# Reshaping a minibinder against human Thy-1

The target was human Thy-1 membrane glycoprotein.

Target sequence: QKVTSLTACLVDQSLRLDCRHENTSSSPIQYEFSLTRETKKHVLFGTVGVPEHTYRSRTNFTSKYNMKVLYLSAFTSKDEGTYTCALHHSGHSPPISSQNVTVLRDKLVKC

Starting binder sequence: NELARRILELYKKLSPKQQERFYKALDKRAREYGGSLPPVSREARLNVIRDALEGFSEKDLRAQLAFVEKALQ

A model of the two together, with the target as the first chain:
């Protein structure tokens, strides 16, 4: 099972991340959205790492068959950086697949 | 999906107040299985709803359809 793309766009004041993936396993797969900025990883949402407190009220999540969608509300330049969507068999193992996208406010397109 | 498409057609016919109630109900359903809907403007909700409905079971879609149909009566 693998992540096929991660893309970003803006809806109102929210960053929208579309994490597209295959579905090839009969068992639930673990996933994680994170932001890396200034070489530090911040866990945003998912079933692997513990989401940082400041993001719990700013994230909203939906999923469909081949896509996991994360919204990050009140997006500002402080949220610029490289976003990653990762799939894991287990929260203690390395990701089996991941994709990233670098997000800059002035290059972000509307959804 | 035909059910999701029909729900969206009827949603567009709802009053702004009914659209708000539908969005809140959809968010509540999404939260029951680990999701949630973002706090976006009324104009931005259509795409959010479309994507969310694509993740719903047929049972949940039929329930949402019945809800919207009743609201339009």
């Amino acid at each position: 099972q693998k992540v096929t793309s991660l893309t970003a766009c803006l809806v109102d004041q929210s960053l929208r991340l579309d994490c597209r993936h295959e579905n090839t396993s009969s068992s639930p797969i673990q996933y994680e959205f994170s932001l890396t900025r200034e070489t530090k990883k911040h866990v945003l949402f998912g079933t692997v790492g513990v989401p940082e407190h400041t993001y719990r009220s700013r994230t909203n999540f939906t999923s469909k068959y081949n896509m996991k969608v994360l919204y990050l509300s009140a997006f500002t330049s402080k949220d610029e950086g490289t976003y990653t969507c990762a799939l894991h068999h287990s929260g203690h193992s390395p990701p089996i697949s991941s994709q990233n996208v670098t997000v800059l406010r002035d290059k972000l397109v509307k959804c | 999906n035909e059910l999701a498409r029909r729900i969206l057609e009827l949603y567009k016919k709802l009053s702004p107040k009914q659209q708000e109630r539908f969005y809140k109900a959809l968010d509540k359903r999404a939260r029951e299985y680990g999701g949630s809907l973002p706090p976006v403007s009324r104009e931005a909700r259509l795409n959010v709803i479309r994507d969310a409905l694509e993740g719903f079971s047929e049972k949940d879609l039929r329930a949402q359809l019945a809800f919207v149909e009743k609201a339009l009566q």

Nothing here was measured at the bench; the structures and all effects on binding were computed.

## The binder's loop and third helix

The first mutant swapped P to T at position 38 and E to W at position 54. P38, in a binder loop, had rested against target N60 and Y71, while E54, on the third helix, had lain along target K64 and formed a salt bridge with it. Basically, the pair pushed predicted binding sharply downward. No reliable docking emerged, so there were no new contacts to trust. Losing the rigid proline or the charge pair could each have been responsible, and the starting design stayed the current lead.

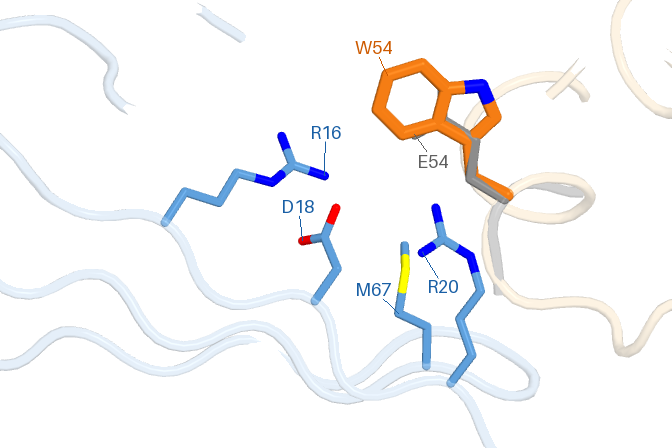
E to W at position 54 near target R16, D18, R20 and M67, with the old binder laid onto the new pose, the old side chain gray, the new one orange and target residues blue. Only one of the repeated predictions is pictured each time, with dashes for its possible hydrogen bonds; only those that persist from model to model count as bonds in the text.

Next came P to Q at position 38 and V to A at position 48, both binder sites that had leaned on target Y71. The change seemed to hurt badly in the prediction, leaving the binder's placement uncertain. A flexible glutamine and a short alanine probably offered the tyrosine ring too little nonpolar surface.

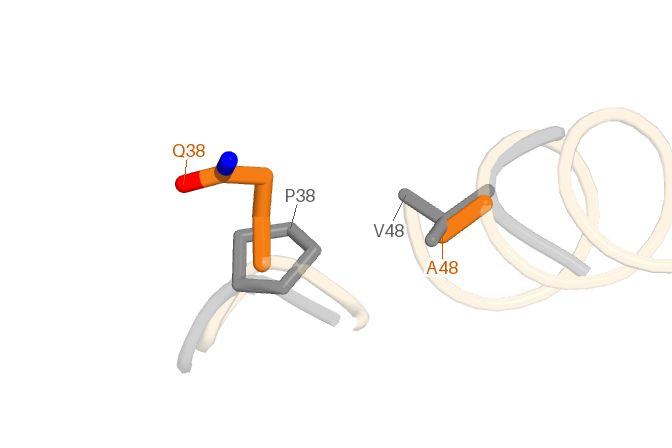
P to Q at position 38 and V to A at position 48, with the old binder overlaid on the new pose and no target residue near enough to draw.

Another mutant combined S to G at position 36, A to E at position 44 and D to E at position 51. Binder S36 had hydrogen-bonded to target N60 and the F61 backbone, A44 had grazed target V11 and D12, and D51 had formed salt bridges with target R16 and K64. With these swaps, modelled binding went far down, and no dependable pose remained. A glutamate beside target D12 may have been repelled, though a looser loop or an overlong acid at 51 would also explain it.

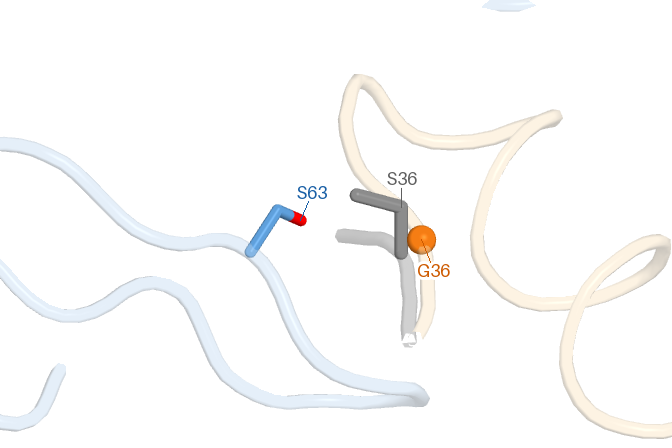
S to G at position 36 near target S63, with the old binder overlaid on the new pose.

The following mutant swapped S to Y at position 36, the serine bonded to target N60 and F61, and A to N at position 44, the alanine beside target V11 and D12. For this binder, the pair was predicted to be roughly binding-neutral. The pose, however, was different. Binder Y36 lay along target T47 through V50, hydrogen-bonding to the backbone of T47, G49 and V50, while binder N44 sat against target N60 and F61 and bonded to the backbone of T59 and F61. The new contacts apparently made up for the old without improving on them, and the swaps were not kept.

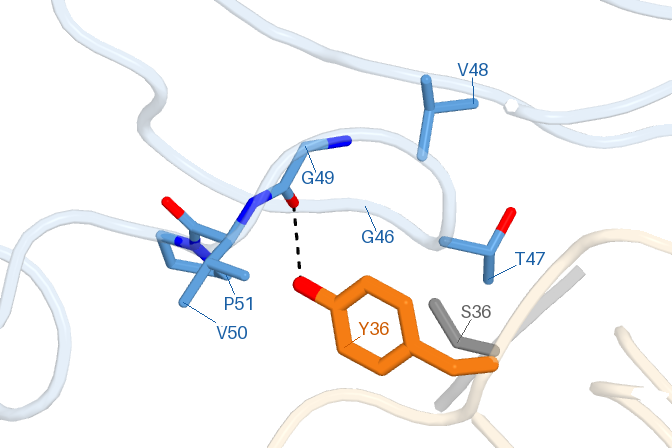
S to Y at position 36 beside target G46 through P51, with the old binder overlaid on the new pose.

## Around target N60 and Y71

P to H at position 39 came together with V to Y at position 48. Binder P39 had only brushed target N60, whereas V48 had sat against target Y71. Computed binding dropped steeply, with no convincing docking. A tyrosine may have been too large for the valine's place, although the histidine's share could not be separated.

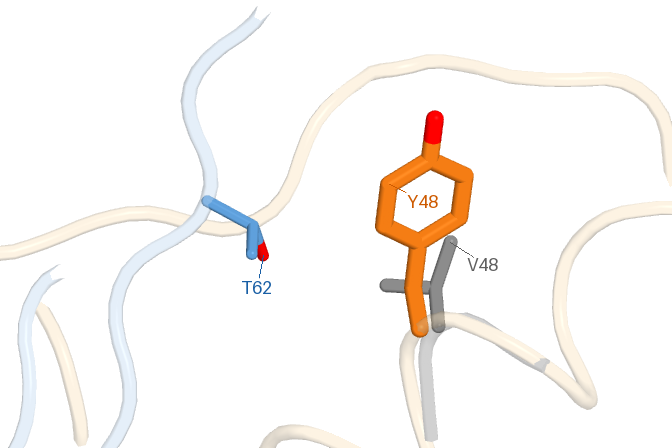
V to Y at position 48 near target T62, with the old binder overlaid on the new pose.

The binder's contacts with target Y71 were changed again by P to M at position 38 and V to W at position 48. These swaps seemed to do great harm to predicted binding, and the pose was unresolved. Both replacements were hydrophobic, which suggested that greasiness alone was insufficient and that the compact shape of proline, valine or both mattered.

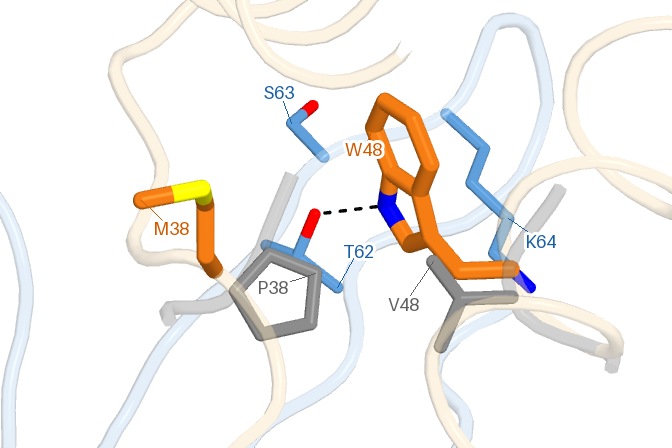
V to W at position 48 and P to M at position 38 near target T62, S63 and K64, with the old binder overlaid on the new pose.

Then came L to I at position 37 and V to S at position 40. Binder L37 had hydrogen-bonded through its backbone to target N60, and V40 had lightly touched target V11 and D12. When these swaps were made, expected binding went far down, without a trustworthy pose. Isoleucine branches close to the main chain and might have disturbed the loop's shape, while serine removed a little nonpolar surface. The starting design was still the current lead.

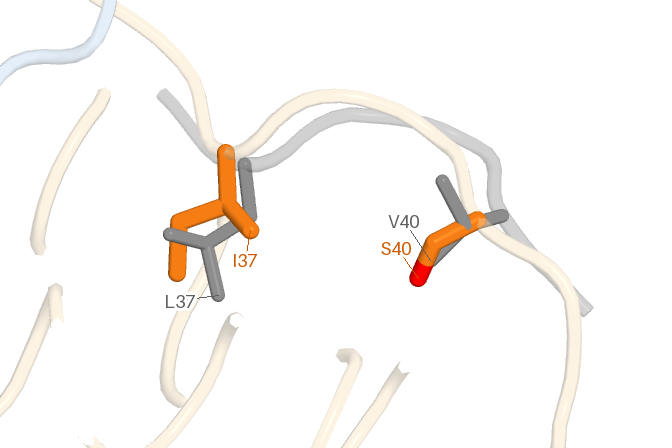
L to I at position 37 and V to S at position 40, with the old binder overlaid on the new pose and no target residue within drawing range.

## The loop facing target D12 and N60

The next mutant carried R to E at position 6, P to N at position 39 and A to S at position 44. R6, on the binder's first helix, had made no lasting target contact; P39 had skimmed target N60, and A44 target V11 and D12. For this binder, the combination helped predicted binding greatly, and it became the current lead with all three swaps carried forward. Binder S44 now hydrogen-bonded to target D12, while E6 and N39 had no consistent partner. A small hydroxyl suits a nearby carboxylate, making S44 the most visible explanation, but no mutant isolated it.

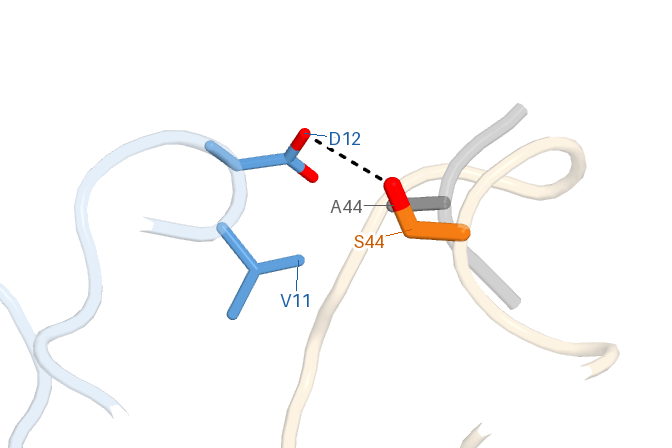
A to S at position 44 beside target V11 and D12.

On that background came S to V at position 36, V to E at position 48 and D to S at position 51. The old residues had engaged, respectively, target N60 and F61, target Y71, and target R16 and K64. Basically, the trio drove modelled binding far downward, and no settled pose was found. It removed a hydroxyl, put charge at a nonpolar contact and left the target's basic patch short of an acid, any of which could have been costly.

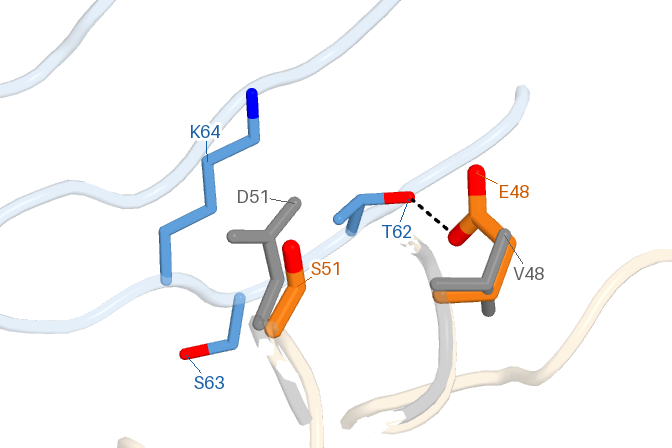
D to S at position 51 and V to E at position 48 near target T62, S63 and K64, with the old binder overlaid on the new pose.

L to P at position 37 was paired with P to Q at position 38. The binder's L37 backbone had bonded to target N60, with P38 nestled against N60 and Y71. Shifting the proline this way seemed to hurt predicted binding severely, and the docking became unreliable. Proline restricts the backbone and lacks an amide hydrogen, so moving it probably reshaped the stretch that met N60.

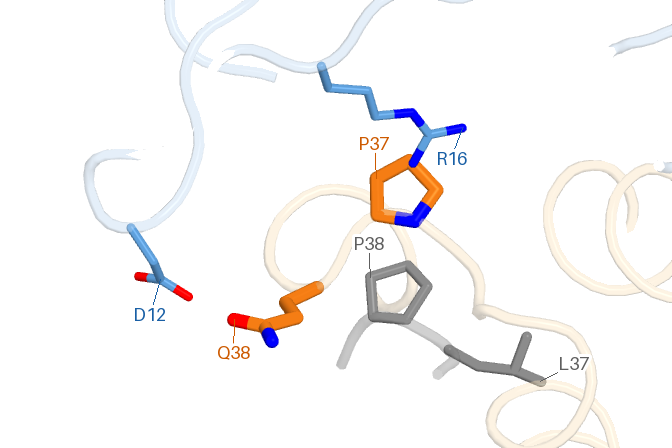
L to P at position 37 and P to Q at position 38 near target D12 and R16, with the old binder overlaid on the new pose.

## The interface margins and the patch around target K64

E to K at position 32 and Q to M at position 64 altered the binder's second and fourth helices, where neither residue had held a target contact. With both in place, computed binding went up slightly, and this mutant became the current lead. Neither new side chain engaged the target consistently, so the contacts did not explain the small gain.

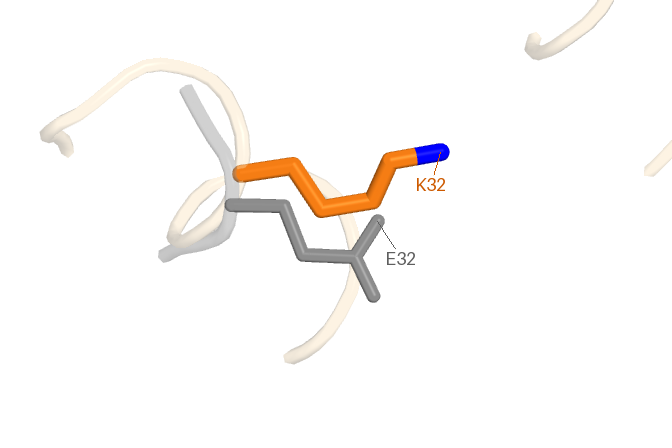
E to K at position 32, with no target residue close enough to draw.

S to K at position 44 was then combined with G to Y at position 55. Binder S44 had hydrogen-bonded to target D12, and G55 had just reached target S63 and K64. The pair strongly hindered predicted binding and gave no credible pose. Lysine might look a natural partner for an aspartate, but either it or the tyrosine may have been too bulky where a small residue had fitted.

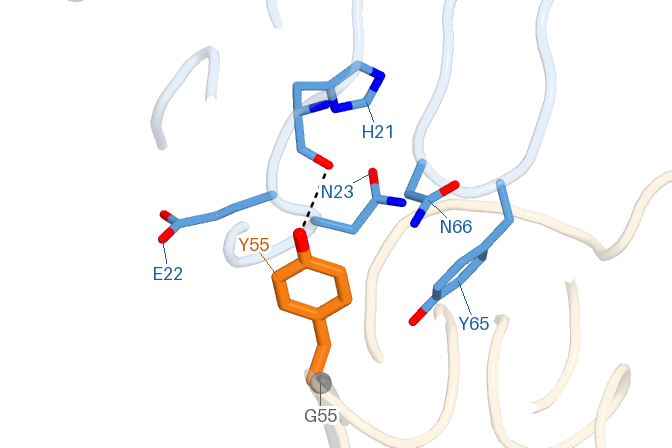
G to Y at position 55 near target H21, E22, N23, Y65 and N66, with the old binder overlaid on the new pose.

Another mutant took P to Q at position 38, S to Q at position 44 and E to D at position 54. These sites had met target N60 and Y71, target D12, and target K64, respectively. Together the swaps sent expected binding steeply downward, with the binder's position left in doubt. Every mutant lacking P38 had fared badly, making that loss a suspect, though a longer side chain at 44 or a shorter acid at 54 could also have missed its partner.

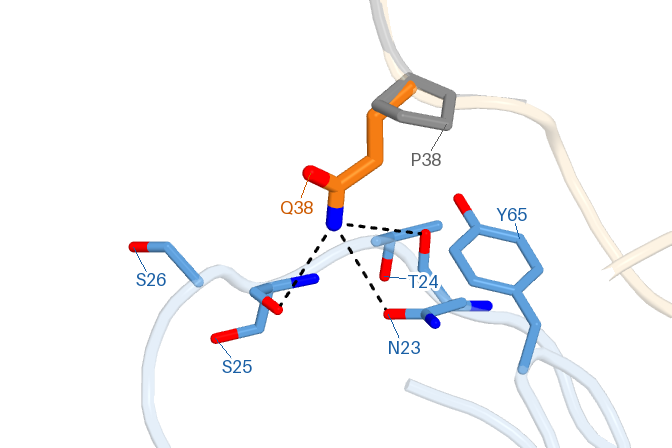
P to Q at position 38 near target N23 through S26 and Y65, with the old binder overlaid on the new pose.

The binder's third helix received D to W at position 51, A to H at position 52 and E to Y at position 54. D51 had paired with target R16 and K64, A52 had grazed target T62, and E54 had paired with K64. The change seemed very damaging in the model, and no firm docking survived. Large rings presumably could not replace the acids' attraction to this basic patch, and may have crowded it too.

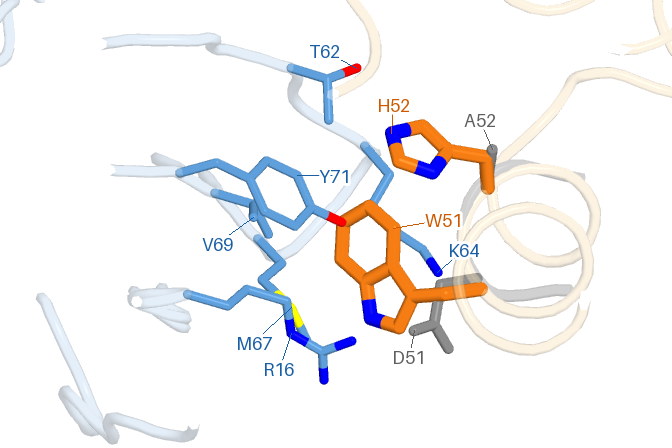
D to W at position 51 and A to H at position 52 near target R16, T62, K64, M67, V69 and Y71, with the old binder overlaid on the new pose.

V to L at position 40 came with L to A at position 61. Binder V40 had brushed target V11 and D12, while L61, on the fourth helix, had made no persistent target contact. When these swaps were made in the current lead, predicted binding went up, and both were kept. Binder L40 still touched lightly but now also reached target S14 and Y71. The longer side chain may have filled the interface edge better, though the alanine could have contributed.

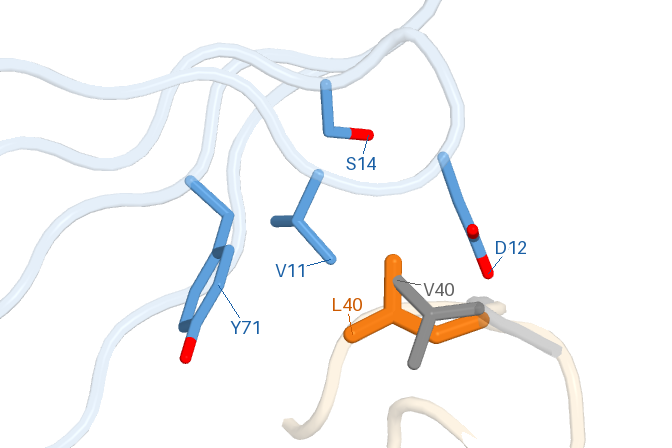
V to L at position 40 beside target V11, D12, S14 and Y71.

## What Thy-1 wants from a binder

That mutant was the best overall, predicted to bind far better than the starting design. Its acquired residues were E6, K32, N39, L40, S44, A61 and M64, and its interface was modelled with confidence.

Final binder sequence: NELAREILELYKKLSPKQQERFYKALDKRARKYGGSLPNLSRESRLNVIRDALEGFSEKDARAMLAFVEKALQ

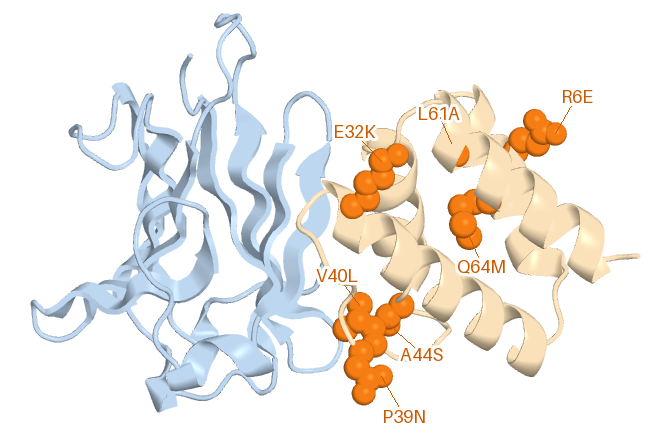
The whole final complex, with the target pale blue, the binder pale orange and side chains that differ from the start as orange spheres.

The predictions favored keeping the original core contacts and adjusting their surroundings. In the binder's loop, that meant serine at 36 bonding to target N60 and pairing backbones with F61, the backbone at 37 available to N60, and small hydroxyls at 41 and 44 for target D12. Compact nonpolar residues, P38 and V48, suited target Y71, with leucine accommodated nearby at 40. On the third helix, the favored residues were acids, D51 facing target R16 and K64 and E54 facing K64.

The predictions disfavored mutants that replaced binder P38, resized or charged V48, altered the acids at 51 and 54, or put long side chains at 44 or bulky rings at 52 and 55. Because every mutant carried more than one swap, these preferences remained inferences from combinations.